How can a small protein grip a surface that mixes aromatic rings, prolines and exposed backbone with flexible, charged side chains? It has to cover the greasy parts while finding partners for the polar groups it takes away from water. That was the problem this site on a tail assembly chaperone from Enterobacterales posed for a 75-residue minibinder. None of the binders here was made or tested; their structures and binding effects are all predictions.

Here is the target: MNAKFSPSLNVIYPENMIEDGSYGDSLPSDLTELTEEEMNSYWKVSPPDNKRLGSENGRPAWVDIPPRTAEELVVMAEQERSSLRAIADAELAWRQDAVDVGIATDEETAALVDWKKYRVLLMRVDTAKPIWPTPPGEQAS

And here is the starting binder, our first running best: GKFLVEINEEGDEVTFYNSGEPKTVKAPYAKYELQAALDEDGTYVLQIFDNPYEYRFVEAKTMEELIEKFKEKIQ

Predicted starting complex, target first:
């Protein structure tokens, strides 16, 4: 098994797919042959903790994942809150419909209250230091 | 054999190709760069890049199994 590595893209390309033209014009111009030792170390190998596939001196290497900035972490928390809010909205909407038309079960009515409480707690989360509320126990598994 | 991947222009659908029928999956908010390969031993491989932060890969014996692993990795 032979492969090539692009230091600019940090991508390993298996030789068989290079040679049969599978990648077409999408191949980078900086491909270099991997040694057998590099193949064993990087191809189909999970990165060590806190590392990612990168390059050093034009060769494959496990490099440190850069830390996220505080601003990036806030954006990530805002996105998580938005995603959790959308789930809560959906769980509320159909249960409210069932209550409104008079066919809600006792479980659906109780869960409506729980999802409302959860949504309020979500909107109070400090995205700079998030502590996420536990969603109601009525989750699919 | 061949195993290829394309991400649509909006970045929210990923299509996988082999010798059979293509498969498309939703990947909302995907910021990934992807590289697919079929190894000489018949293993499907997908490199998943969330640059500059993470590199992941998945491998499987079938495209269907690989797609399920991909979905798990991007959640």
């Amino acid at each position: 098994m032979n492969a090539k590595f692009s230091p600019s893209l940090n991508v390993i390309y298996p030789e068989n797919m290079i040679e049969d033209g599978s990648y077409g014009d999408s191949l980078p111009s900086d491909l270099t042959e991997l040694t057998e030792e590099e193949m064993n170390s990087y191809w189909k190998v999970s990165p060590p903790d806190n590392k990612r596939l990168g390059s050093e001196n034009g060769r494959p290497a496990w490099v440190d994942i850069p830390p996220r900035t505080a601003e990036e972490l806030v954006v990530m928390a805002e996105q998580e809150r938005s995603s959790l809010r959308a789930i809560a909205d959906a769980e509320l909407a159909w249960r409210q419909d069932a209550v409104d038309v008079g066919i809600a079960t006792d479980e659906e009515t109780a869960a409506l209250v729980d999802w409302k409480k959860y949504r309020v707690l979500l909107m109070r989360v400090d995205t700079a230091k998030p502590i996420w509320p536990t969603p109601p126990g009525e989750q699919a598994s | 054999g061949k195993f290829l991947v394309e991400i649509n222009e909006e970045g929210d659908e990923v299509t996988f190709y082999n010798s059979g029928e293509p498969k498309t999956v939703k990947a909302p908010y995907a910021k990934y760069e992807l590289q697919a390969a079929l190894d000489e031993d018949g293993t499907y491989v997908l490199q998943i890049f969330d640059n500059p932060y993470e590199y992941r890969f998945v491998e499987a014996k079938t495209m269907e199994e690989l797609i399920e692993k991909f979905k798990e990795k991007i959640q």

## Mutant 1: position 52

We begin with P to I at position 52. This binder loop proline rested against target P66, and its backbone hydrogen-bonded to target R52. In the modelling, the swap appeared to compromise binding severely. The mutant could not be placed reliably on the target, perhaps because proline's rigid ring had held the loop in shape.

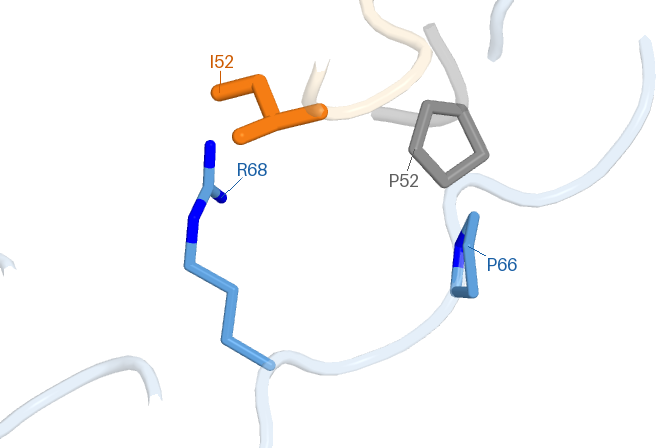
P to I at position 52, overlaid on the earlier pose, with the old side chain gray, the new one orange, and target P66 and R68 blue. These views use one predicted model apiece and draw its polar contacts as dashes; the text follows the consensus of the predictions, so the two can differ.

## Mutant 2: positions 2 and 38

Next came K to M at position 2 and L to I at position 38. The lysine had touched target S22, and the leucine's backbone had hydrogen-bonded to target N16. The predicted outcome was a loss of affinity. The backbone bond survived, but the methionine found no lasting partner. Target K44 traded its salt bridge with binder D41 for one with binder E59. Neither swap could be blamed alone.

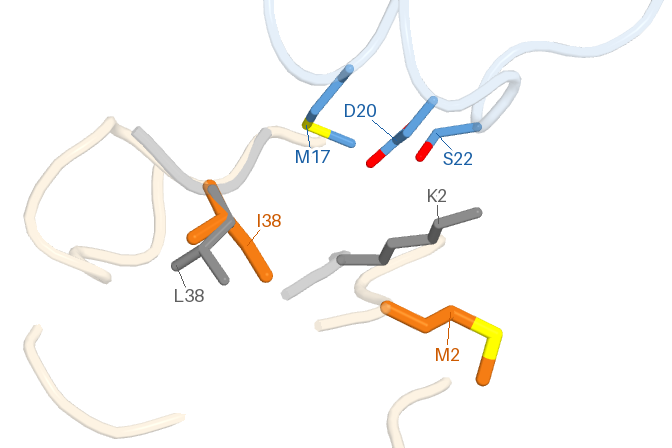
L to I at position 38 and K to M at position 2, with target M17, D20 and S22.

## Mutant 3: positions 37 and 52

This mutant paired A to F at position 37, which had touched target P14, with P to W at position 52, beside target R52 and P66. It was expected to fall far short of the running best in binding. No dependable complex emerged. Crowding by either large ring, or loss of the proline, could have been responsible.

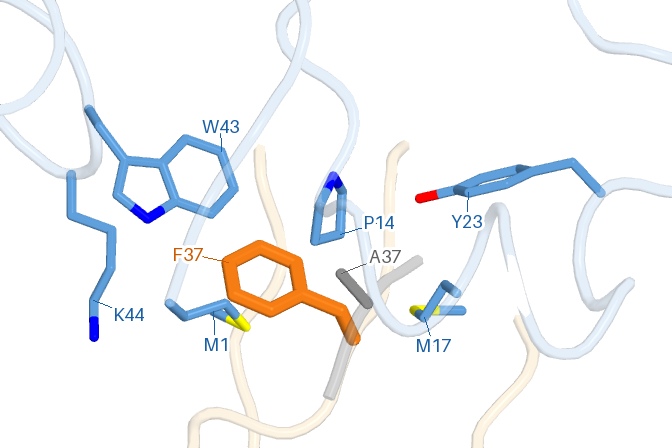
A to F at position 37, with target P14, M17, Y23 and W43.

## Mutant 4: positions 2 and 57

Now consider K to L at position 2, beside target S22, and F to L at position 57, whose ring had lain along target K44, V45 and S46. The model expected greatly diminished binding. It gave no trustworthy arrangement, so there were no contacts to explain the result or separate the swaps.

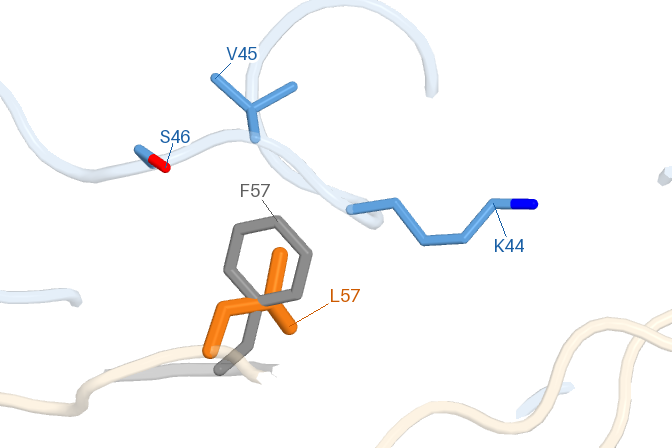
F to L at position 57, overlaid on the earlier pose, with target K44, V45 and S46.

## Mutant 5: positions 39 and 59

Two acids changed here: D to I at position 39 and E to Y at position 59. On the target, the aspartate had touched M1, hydrogen-bonded to W43 and formed a salt bridge with K44, which the glutamate only grazed. The prediction suggested much poorer binding. The binder's placement became uncertain. Isoleucine cannot make the aspartate's polar bonds, a plausible cause, though the tyrosine may have contributed.

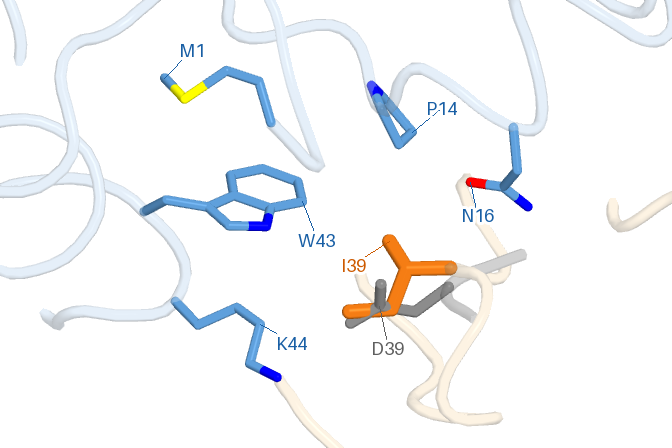
D to I at position 39, with target M1, W43 and K44.

## Mutant 6: positions 4 and 53

Then came L to K at position 4 and Y to V at position 53. The leucine had contacted target S22 and Y23, while the tyrosine lay against target I65, P66 and R68 and hydrogen-bonded to E72. Computed binding appeared to suffer badly, and no clear binding mode remained. Valine lacks tyrosine's reach and hydroxyl, which may have mattered, but it was not tried alone.

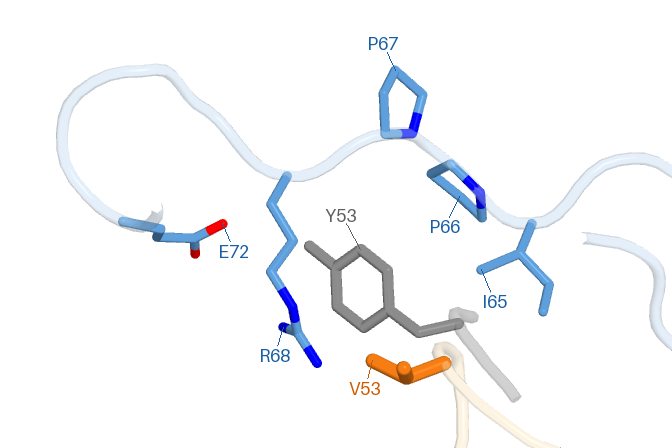
Y to V at position 53, with target I65, P66, R68 and E72.

## Mutant 7: positions 38 and 55

What about L to Y at position 38 with Y to W at position 55? The leucine's backbone had bonded to target N16, and the old tyrosine had nestled among target P47, R52, L53 and W62. The predicted outcome was essentially no change in affinity. Both new residues kept those partners, probably because the backbone bond needed no particular side chain and one aromatic could stand in for another. The starting binder remained the running best.

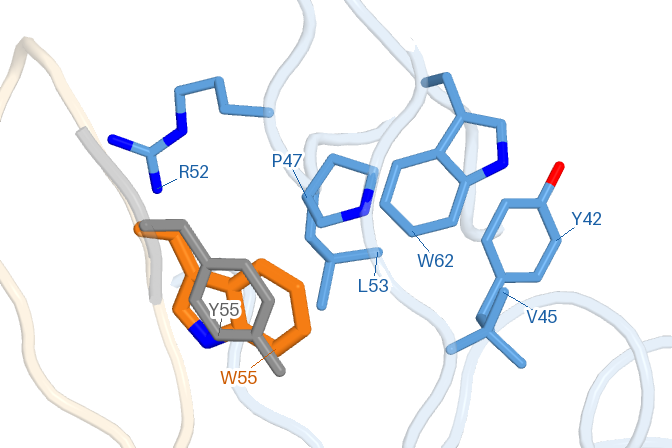
Y to W at position 55, with target P47, R52, L53 and W62.

## Mutant 8: position 57

A single swap, F to R at position 57, replaced the ring lying along target K44, V45 and S46. This mutant was expected to bind far less well than the running best. It had no reliable placement. Arginine likely disrupted nonpolar packing while bringing a positive charge near the target's lysine.

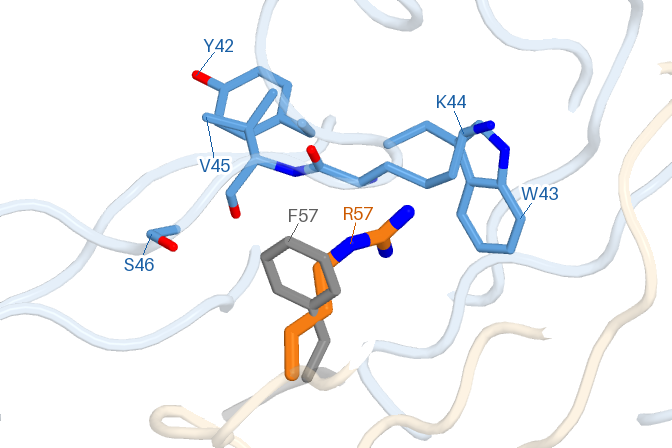
F to R at position 57, overlaid on the earlier pose, with target K44, V45 and S46.

## Mutant 9: positions 4 and 35

The next pair was L to R at position 4 and Q to W at position 35. The leucine had touched target S22 and Y23; the glutamine had contacted target V11, Y13 and Y23, hydrogen-bonding to the last. The model expected improved binding, and this became the running best.

The tryptophan gave up the hydrogen bond but kept all three neighbours and reached target S26, while the arginine made no persistent contact. Elsewhere, binder Q47 met target W43, and binder F49 met target N10. A broad ring plausibly suited this tyrosine-rich patch, although the swaps came together, and both were carried forward.

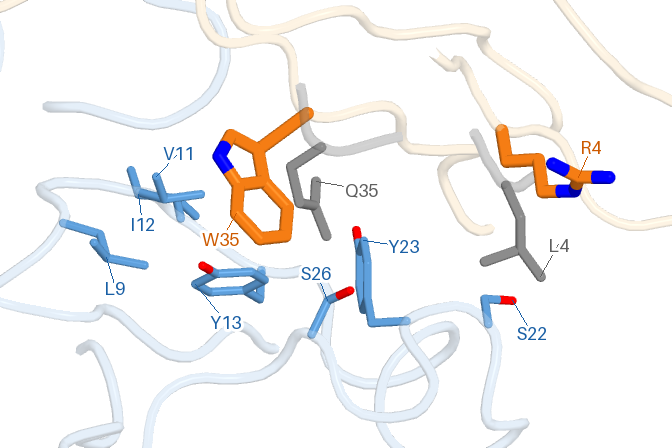
Q to W at position 35 and L to R at position 4, with target V11, Y13, S22, Y23 and S26.

## Mutant 10: position 53

On that background came Y to N at position 53. The tyrosine had leaned on target I65, P66, R68 and E72, with a hydrogen bond to E72. The calculation suggested far poorer binding and yielded no convincing complex. Asparagine can form hydrogen bonds, but it was probably too small to span this surface.

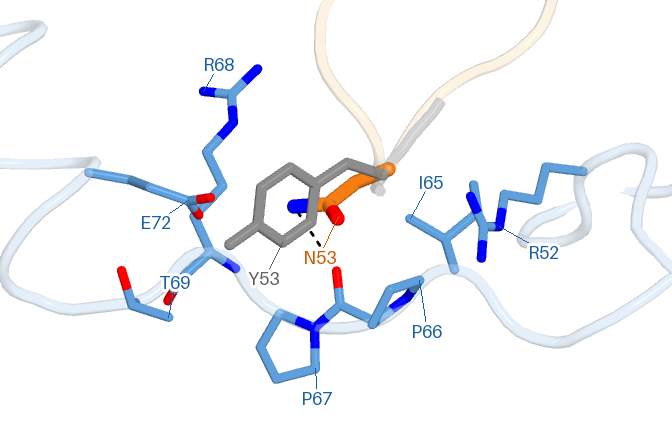
Y to N at position 53, with target I65, P66, R68 and E72.

## Mutant 11: position 49

Take next F to L at position 49, where the ring had touched target N10 and V11. The swap appeared to boost predicted binding and joined the running best. Leucine kept only target V11, but binder Y53 gained a backbone hydrogen bond to target R52, and binder E54 a salt bridge with target R68. The smaller side chain may have let the neighbouring strand settle closer.

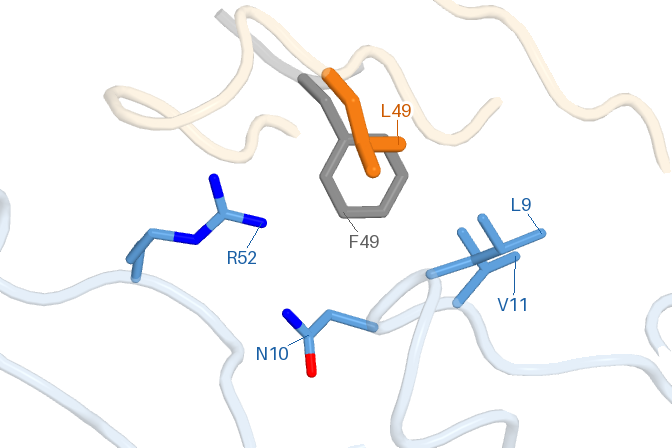
F to L at position 49, with target N10, V11 and R52.

## Mutant 12: positions 35 and 59

Here W to V at position 35 accompanied E to Y at position 59. The tryptophan had covered target V11, Y13, Y23 and S26, and the glutamate had rested on target K44. The predicted outcome was a large loss of affinity. Valine reached only target V11 and Y13, and the tyrosine merely brushed K44. Binder N51 and Y53 lost their hydrogen bonds to target R52, and binder F57 left target K44. Either swap may have loosened the wider interface.

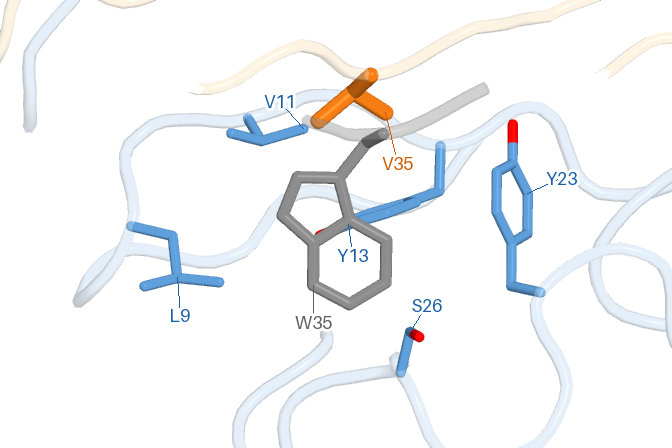
W to V at position 35, with target V11, Y13, Y23 and S26.

## Mutant 13: positions 47 and 50

This mutant combined Q to I at position 47 with D to W at position 50. The glutamine had hydrogen-bonded to the backbone of target I12 and touched W43; the aspartate had formed a salt bridge with target R68. Binding was expected to fall far below that of the running best. The complex was left unresolved, possibly because neither replacement could reproduce its predecessor's polar bond.

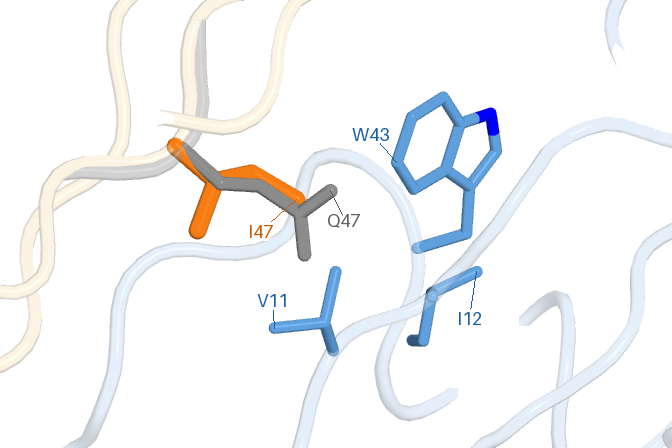
Q to I at position 47, overlaid on the earlier pose, with target V11, I12 and W43.

## Mutant 14: position 53

Y to N at position 53 then came up again, now that the tyrosine had added a backbone bond to target R52 to its earlier contacts. The model expected sharply diminished binding and could not settle on an arrangement. Presumably the ring's packing was still needed.

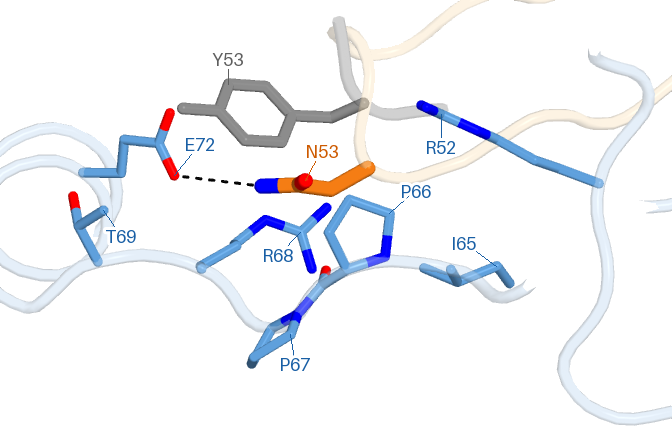
Y to N at position 53, with target R52, P66, R68 and E72.

## Mutant 15: positions 41 and 57

Now take D to E at position 41 with F to L at position 57. The loop aspartate had formed a salt bridge with target K44, and the phenylalanine had touched target K44 and V45. The prediction suggested better binding, making this the running best.

Glutamate kept the bridge and also touched target M1, perhaps through its extra length. Leucine retained only target K44, which binder T43 now touched and hydrogen-bonded to. The same leucine had appeared in mutant 4, so its companion swap or the background apparently mattered.

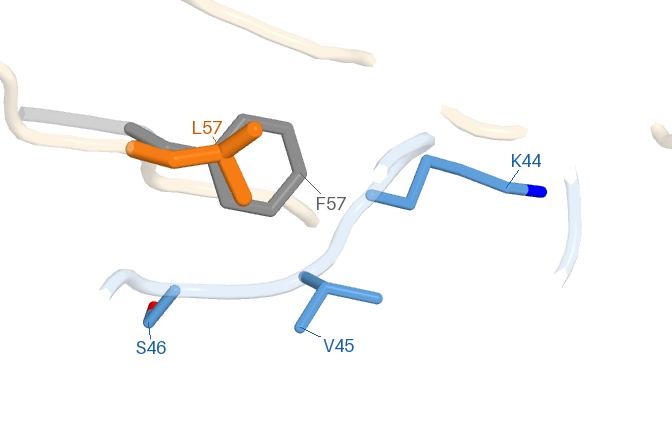
F to L at position 57, with target K44, V45 and S46.

## Mutant 16: position 41

E to F at position 41 replaced the glutamate that touched target M1 and paired with K44. In the modelling, this appeared to weaken binding greatly. No credible placement remained, most likely because an uncharged ring could not supply the salt bridge that both acids had made.

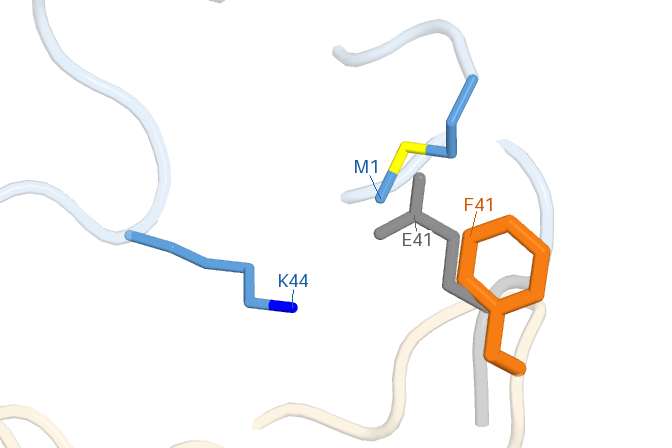
E to F at position 41, with target M1 and K44.

## What the predictions favored

The overall best was mutant 15, predicted to bind far better than the start. It carried L to R at position 4, Q to W at position 35, D to E at position 41, and F to L at positions 49 and 57.

Its sequence was: GKFRVEINEEGDEVTFYNSGEPKTVKAPYAKYELWAALDEEGTYVLQILDNPYEYRLVEAKTMEELIEKFKEKIQ

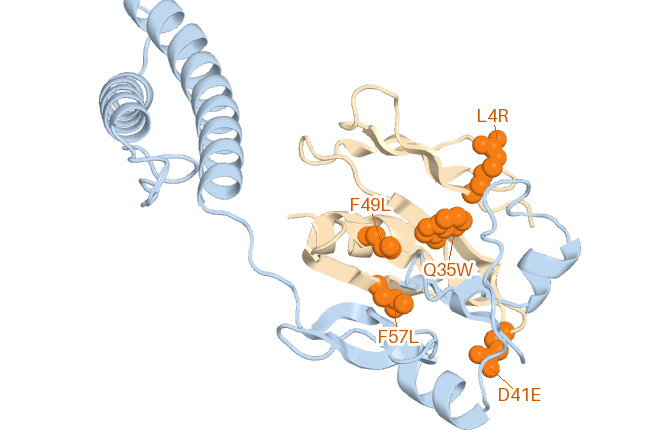
The final complex, with the target pale blue, the binder pale orange, and side chains that differ from the start as orange spheres.

So what did this target want? The predictions favored broad aromatics at three binder positions: tryptophan at 35 over target V11, Y13 and Y23; tyrosine at 53 against target P66, R68 and E72; and tyrosine or tryptophan at 55 beside target P47. Leucine was preferred to phenylalanine at binder position 49, and was acceptable at 57 in the final setting.

Around that packing, they favored acids at binder positions 39 and 41 facing target K44, and proline at 52. The best design also kept binder Q47 bonded to the target's backbone, binder D50 and E54 paired with target R68, and backbone bonds from binder positions 36 and 38. The clearest things to avoid, by these predictions, were arginine at binder position 57, an uncharged ring at 41, a short side chain at 53, and a bulky replacement for the proline at 52.